Interviewer: The starting design is a nanobody against a hydrolase from Gammaproteobacteria.

The target is: MNDSIEHIGTTRLLRIAPQGPALDANGLRDLVGDALGHQAEWIAIPVQRLSPDFFELRSGMAGQWLQMLVNYRLRFAVLGDVSGYRAQSESLDAWITECNRGRDGCFVADWDALQTRLSASAS

The nanobody, numbered sequentially along its chain, is: EVQLVESGGGLVKPGGSLRLSCAASGFIIATYITAWFRQAPGKEREFVSAIGPFGITFYARSVKGRFTISRDNAKNSLYLQMNSLRAEDTAVYYCAAWHLDKKRDPRGYDVYWGQGTLVTVSS

Predicted complex (target, then binder):
Amino acid sequence: MNDSIEHIGTTRLLRIAPQGPALDANGLRDLVGDALGHQAEWIAIPVQRLSPDFFELRSGMAGQWLQMLVNYRLRFAVLGDVSGYRAQSESLDAWITECNRGRDGCFVADWDALQTRLSASAS
Amino acid sequence: EVQLVESGGGLVKPGGSLRLSCAASGFIIATYITAWFRQAPGKEREFVSAIGPFGITFYARSVKGRFTISRDNAKNSLYLQMNSLRAEDTAVYYCAAWHLDKKRDPRGYDVYWGQGTLVTVSS
């Protein structure tokens, strides 16, 4: 499965393939360019494509990437099981909960869950 | 009236270099996302490189390390320095621009496009 441009209603999304190396900070920056180049509003990333440093809040990787997304009017979705990460860090657990309550991004189980979430938000 | 006018295309041998220019009028280039796209015969238009209003540059994986995007705000112009050219870089190159806040676009267009400049990489 390759990276693809998908639509959920009127929302254009860059959906990242599950196969490939873990993305470092440069790889995450490249995804912003790809999203801009395809006029996508969302970047959907399978959790296995994120390095463990993304989930280490002290690394700054997630925060810096999210600031770039906000600056460029983009939102993110992380697809997959993050329960292991949430169990090991109270601050990460709280952060994921706050993302899911907000509008800047979300952590969902899979693509079908993302479709359901974005369809409900559009109504 | 918004216009984007590309120049600098031509015939070049593999391994050579070209510098493309895009002169913008009718808007301030520094406040827009500005980008280069290309379209080879029989293929869909593809993203090459972009520079945003915050000065961050982005590159497609196929051109990273060989191409450099830049902006001259005083000349209201966008540039693409193309080095180490290959036959697969043969395409019509388009300058494009869009504002992050589409409600501020005075003409209501999503993306402004230039007419394109042909780059041919051939022996």

How does it sit?

Designer: Every structure and binding outcome here is a computational estimate, not a measurement. The nanobody covers a mostly helical patch. In CDR2, its F58 lies against target R29, V32, G33, L36, M68 and Y72, while F54 meets target N71 and Y72. Binder I56 also touches Y72, and T57 makes a backbone hydrogen bond to target R29.

From CDR3, W98 rests on target L36, and L100 on target Y72 and R73. Framework residues F37 and F47 cover target G37, with F47 also reaching G33, and framework K64 forms a salt bridge with target D30. The best design so far serves as our template.

Interviewer: Is the nanobody mutation L100Y enhancing, neutral or detrimental for predicted affinity?

Designer: Strongly detrimental, by prediction. Leucine fits against target Y72 and R73, whereas the mutant has no reliable pose. A longer, rigid ring may not fit there.

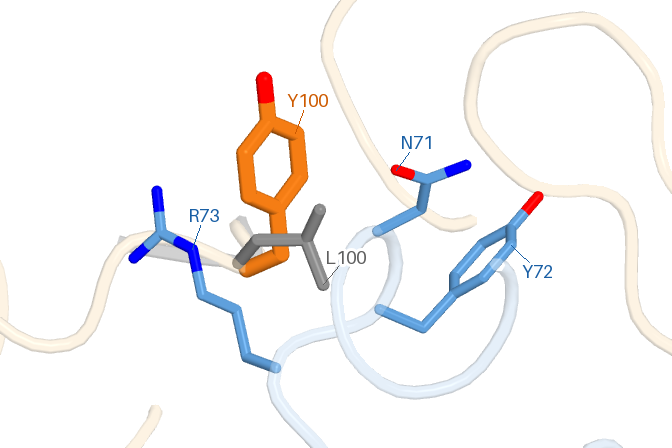
L100Y laid onto the template's pose near target N71, Y72 and R73, with the old side chain gray, the new one orange and target residues blue. In every panel, a dashed line is a polar contact in that particular model; the text follows the consensus of the predictions, so the two can differ.

Interviewer: How would you summarise the consequence of F58L?

Designer: Reduced predicted binding. Leucine keeps target R29, V32, M68 and Y72 but loses G33 and L36, and the pose shifts. Binder A50 and I56 gain backbone hydrogen bonds to target Y72, and binder F37 reaches target L36. However, binder F54 loses its contacts and F47 leaves target G37. The smaller side chain apparently cannot span the same surface.

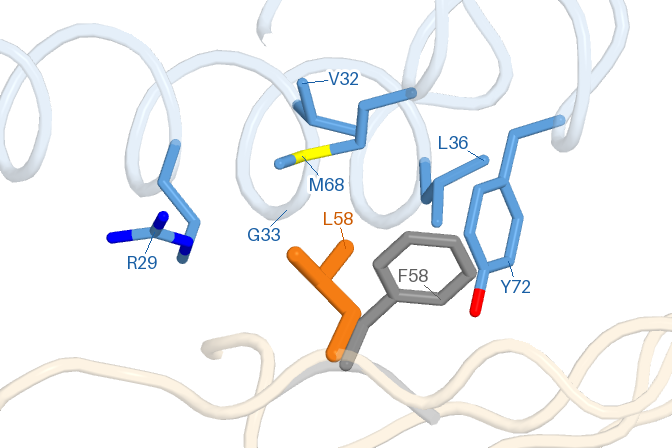
F58L, with the template laid onto the new pose, among target R29, V32, G33, L36, M68 and Y72.

Interviewer: Relative to the template, would F54L be expected to raise or lower binding?

Designer: Lower it, most likely, and by a lot. The phenyl ring lies against target N71 and Y72, and with leucine the nanobody cannot be placed confidently. Hydrophobicity alone seems insufficient here.

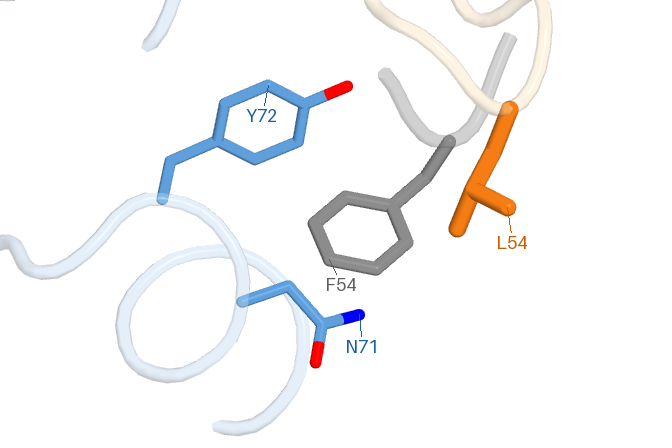
F54L beside target N71 and Y72.

Interviewer: Does F58E strengthen or weaken the modelled complex?

Designer: It is predicted to weaken it greatly, leaving no dependable pose. Glutamate would bring a charge to where phenylalanine covers target V32, L36 and M68, and burying that charge is probably costly.

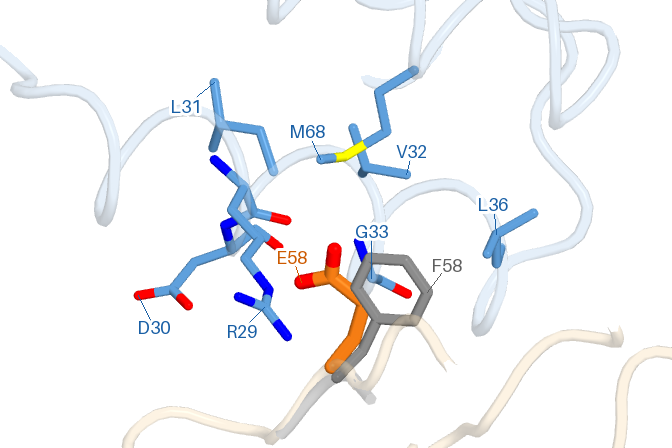
F58E laid onto the template's pose, with target residues including R29, D30, V32, L36 and M68.

Interviewer: Which is expected to bind more tightly, the W98N mutant or the template?

Designer: The template, by a wide predicted margin. Tryptophan covers target L36, while the mutant finds no convincing placement. Small, polar asparagine is presumably a poor substitute for that broad ring.

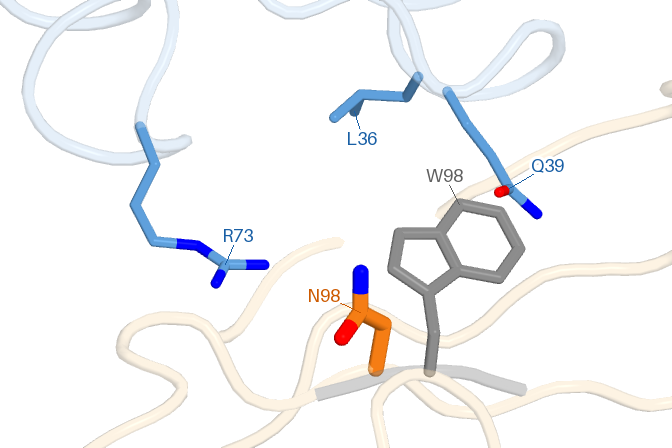
W98N near target L36, Q39 and R73.

Interviewer: In which direction does F58Y shift computed affinity?

Designer: Downward; predicted affinity drops sharply. Tyrosine adds only a hydroxyl, yet no trustworthy pose emerges. The site around target V32, L36 and M68 may have neither room nor a hydrogen-bonding partner for it.

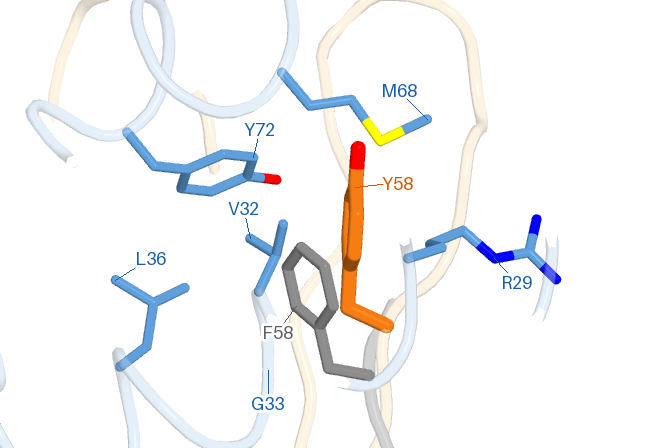
F58Y among target R29, V32, G33, L36, M68 and Y72.

Interviewer: How would you classify the effect of F54V?

Designer: Detrimental, in the model. Valine loses the ring's contacts with target N71 and Y72 and makes no lasting ones of its own. The nanobody shifts, its F58 leaves target L36, and its L100 trades target Y72 and R73 for N71. Valine is probably too short to reach.

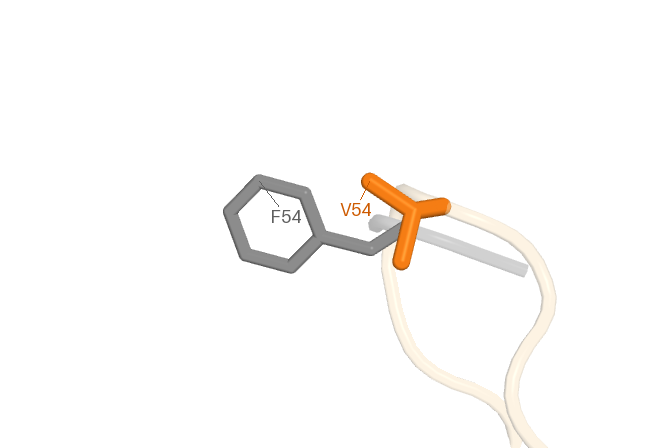
F54V, with the template laid onto the new pose and no target residue close enough to draw.

Interviewer: What does F54I mean for binding?

Designer: Greatly reduced binding is expected. Isoleucine also fails to hold target N71 and Y72, and the pose moves. Binder F47, W98 and L100 pick up target L36, Y72 and N71 respectively, but binder F58 and W98 lose L36, and F37 loses target G37. Together with leucine and valine, this suggests that position 54 needs the reach or flat face of a ring.

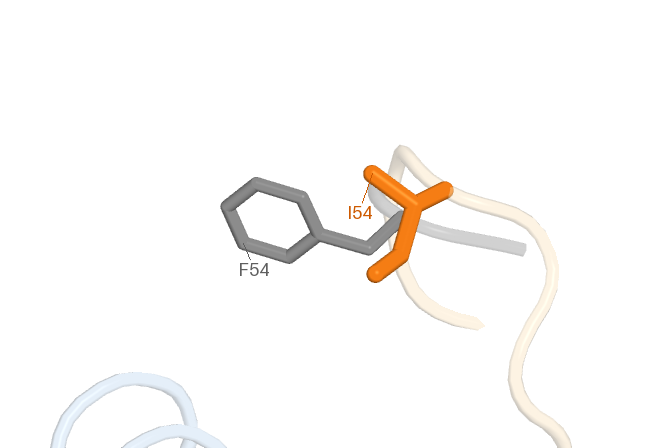
F54I, with the template laid onto the new pose and no target residue within drawing range.

Interviewer: Is F58K predicted to raise or lower binding?

Designer: Lower it steeply, most likely. The phenylalanine's broad packing gives way to an uncertain pose. Lysine would put a positive charge on a largely nonpolar surface beside target R29, so neither charge appears to suit this position. The starting design remains the template.

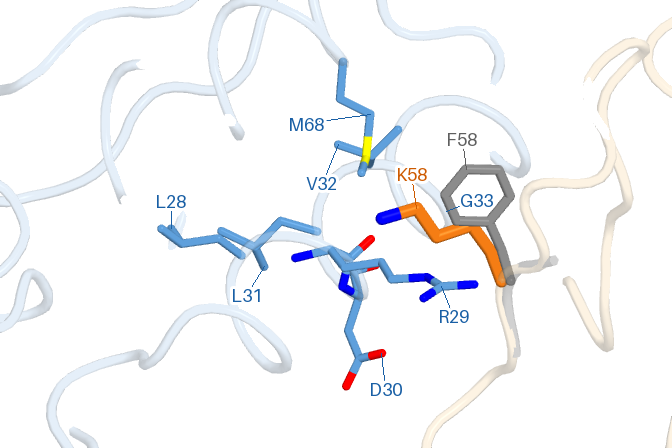
F58K laid onto the template's pose, with target residues including R29, D30, V32, G33 and M68.

Interviewer: Does Y109F, in CDR3, make the modelled complex stronger or weaker?

Designer: Stronger, according to the prediction, and this mutant becomes the template. Neither residue touches the target consistently in this comparison, so the contacts do not explain why removing the hydroxyl helps.

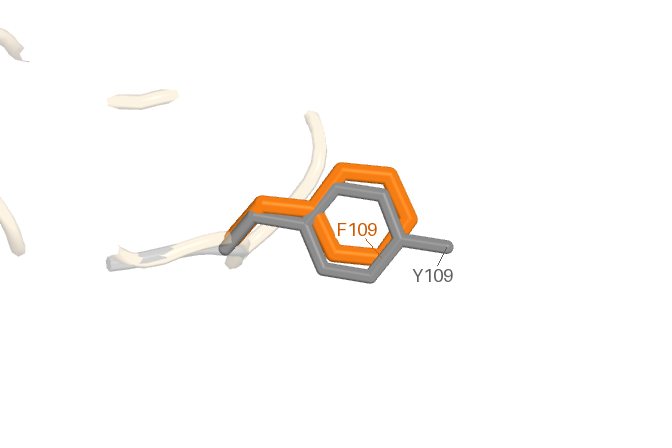
Y109F, with no target residue near enough to be drawn.

Interviewer: Compare L100S with that template. Which is expected to bind more tightly?

Designer: The template is predicted to bind far more tightly. With serine replacing the leucine against target Y72 and R73, there is no reliable pose. Since tyrosine also fares badly, the site may prefer a medium-sized nonpolar side chain.

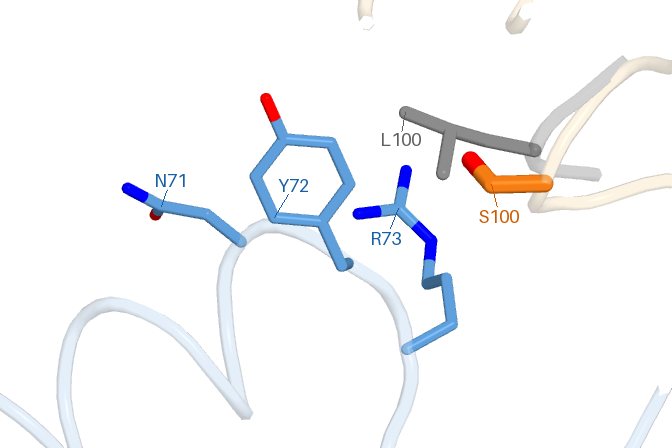
L100S laid onto the template's pose near target N71, Y72 and R73.

Interviewer: Which way does I56M move predicted affinity?

Designer: Upward; computed affinity rises. Isoleucine touches only target Y72, whereas methionine also reaches R29 and M68, plausibly because it is longer and more flexible. Binder F58 gives up target M68, and binder W98 gains target Q39. I56M joins Y109F in the template.

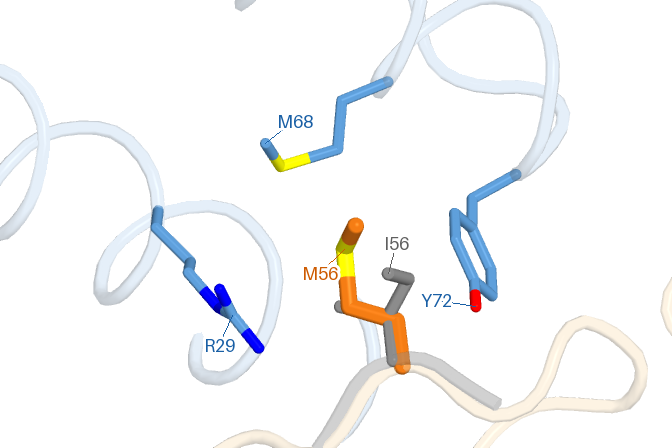
I56M beside target R29, M68 and Y72.

Interviewer: Is M56E enhancing, neutral or detrimental?

Designer: Enhancing, as modelled. Glutamate still lies against target R29 and Y72 and adds a hydrogen bond to Y72, while target M68 returns to binder F58. It seems to combine reach with a useful polar tip. The nearby arginine may suit its charge, though no salt bridge appears. The template now carries E56 and F109.

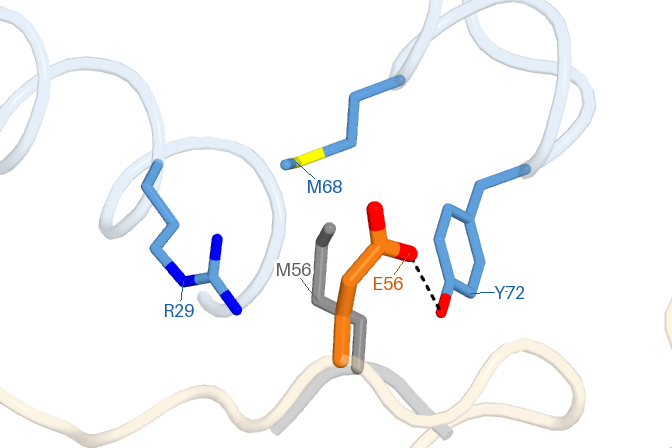
M56E beside target R29, M68 and Y72.

Interviewer: Can you sum up the effect of I33L, in CDR1?

Designer: Reduced binding, by prediction. In the current template, isoleucine touches target Y72. Leucine keeps that contact and adds target L36, so the contacts do not account for the decline.

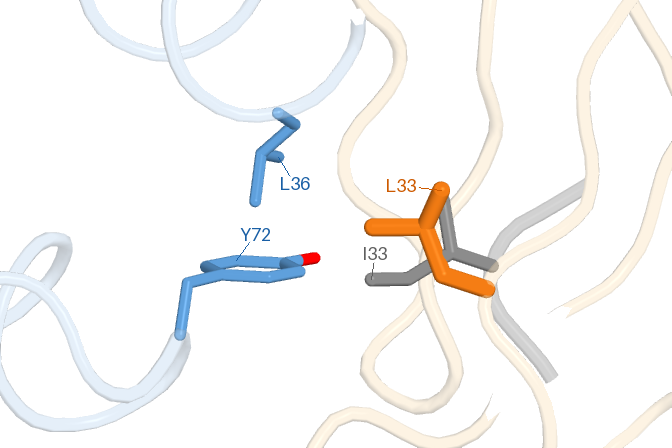
I33L near target L36 and Y72.

Interviewer: Compared with the template, would G52A, in CDR2, be expected to raise or lower binding?

Designer: The prediction is that it lowers binding greatly. Glycine only grazes target Y72, while alanine presses against it. Binder E56 gains a salt bridge with target R29, but binder I33 and F54 both lose Y72, and F54 also loses target N71. The added methyl group probably crowds those neighbours off the tyrosine.

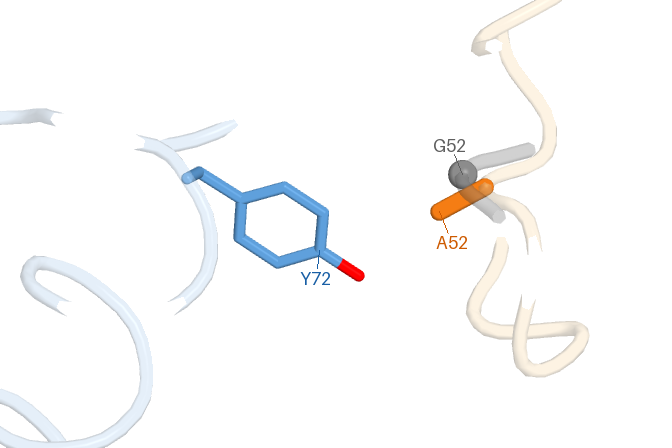
G52A beside target Y72.

Interviewer: Which design comes out best overall?

Designer: The one carrying I56E and Y109F, which is predicted to bind far better than the start. Its confidently modelled interface keeps the original contacts and includes the E56 hydrogen bond. It also has binder I33 against target Y72, binder F109 now against target Q39, and a salt bridge from binder K102 to target E41.

Its sequence is: EVQLVESGGGLVKPGGSLRLSCAASGFIIATYITAWFRQAPGKEREFVSAIGPFGETFYARSVKGRFTISRDNAKNSLYLQMNSLRAEDTAVYYCAAWHLDKKRDPRGFDVYWGQGTLVTVSS

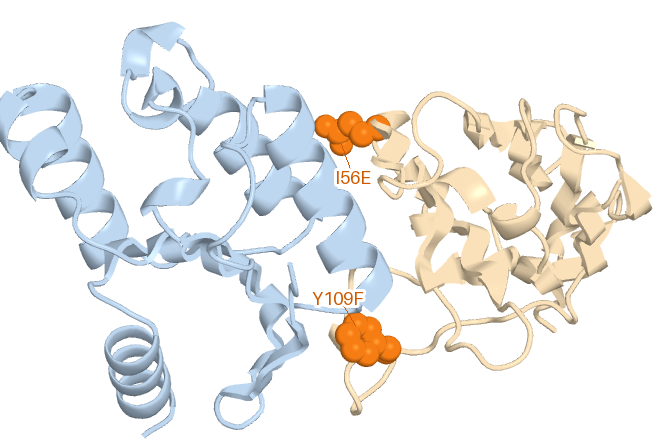
The whole final complex, with the target pale blue, the nanobody pale orange and the changed side chains E56 and F109 as orange spheres.

Interviewer: What does this target want from a binder?

Designer: The predictions favor close packing around target Y72 and the helical surface from R29 to G37. On the binder, that means phenylalanine at 58 and 54, tryptophan at 98 and leucine at 100, with isoleucine kept at 33 and glycine leaving room at 52. They favor a side chain at 56 that reaches target R29 and hydrogen bonds to Y72, as glutamate does, and phenylalanine over tyrosine at 109.

They argue against a charge, a hydroxyl or a smaller side chain at 58, aliphatic replacements at 54, small polar residues at 98 or 100, and added bulk at 52 or 100.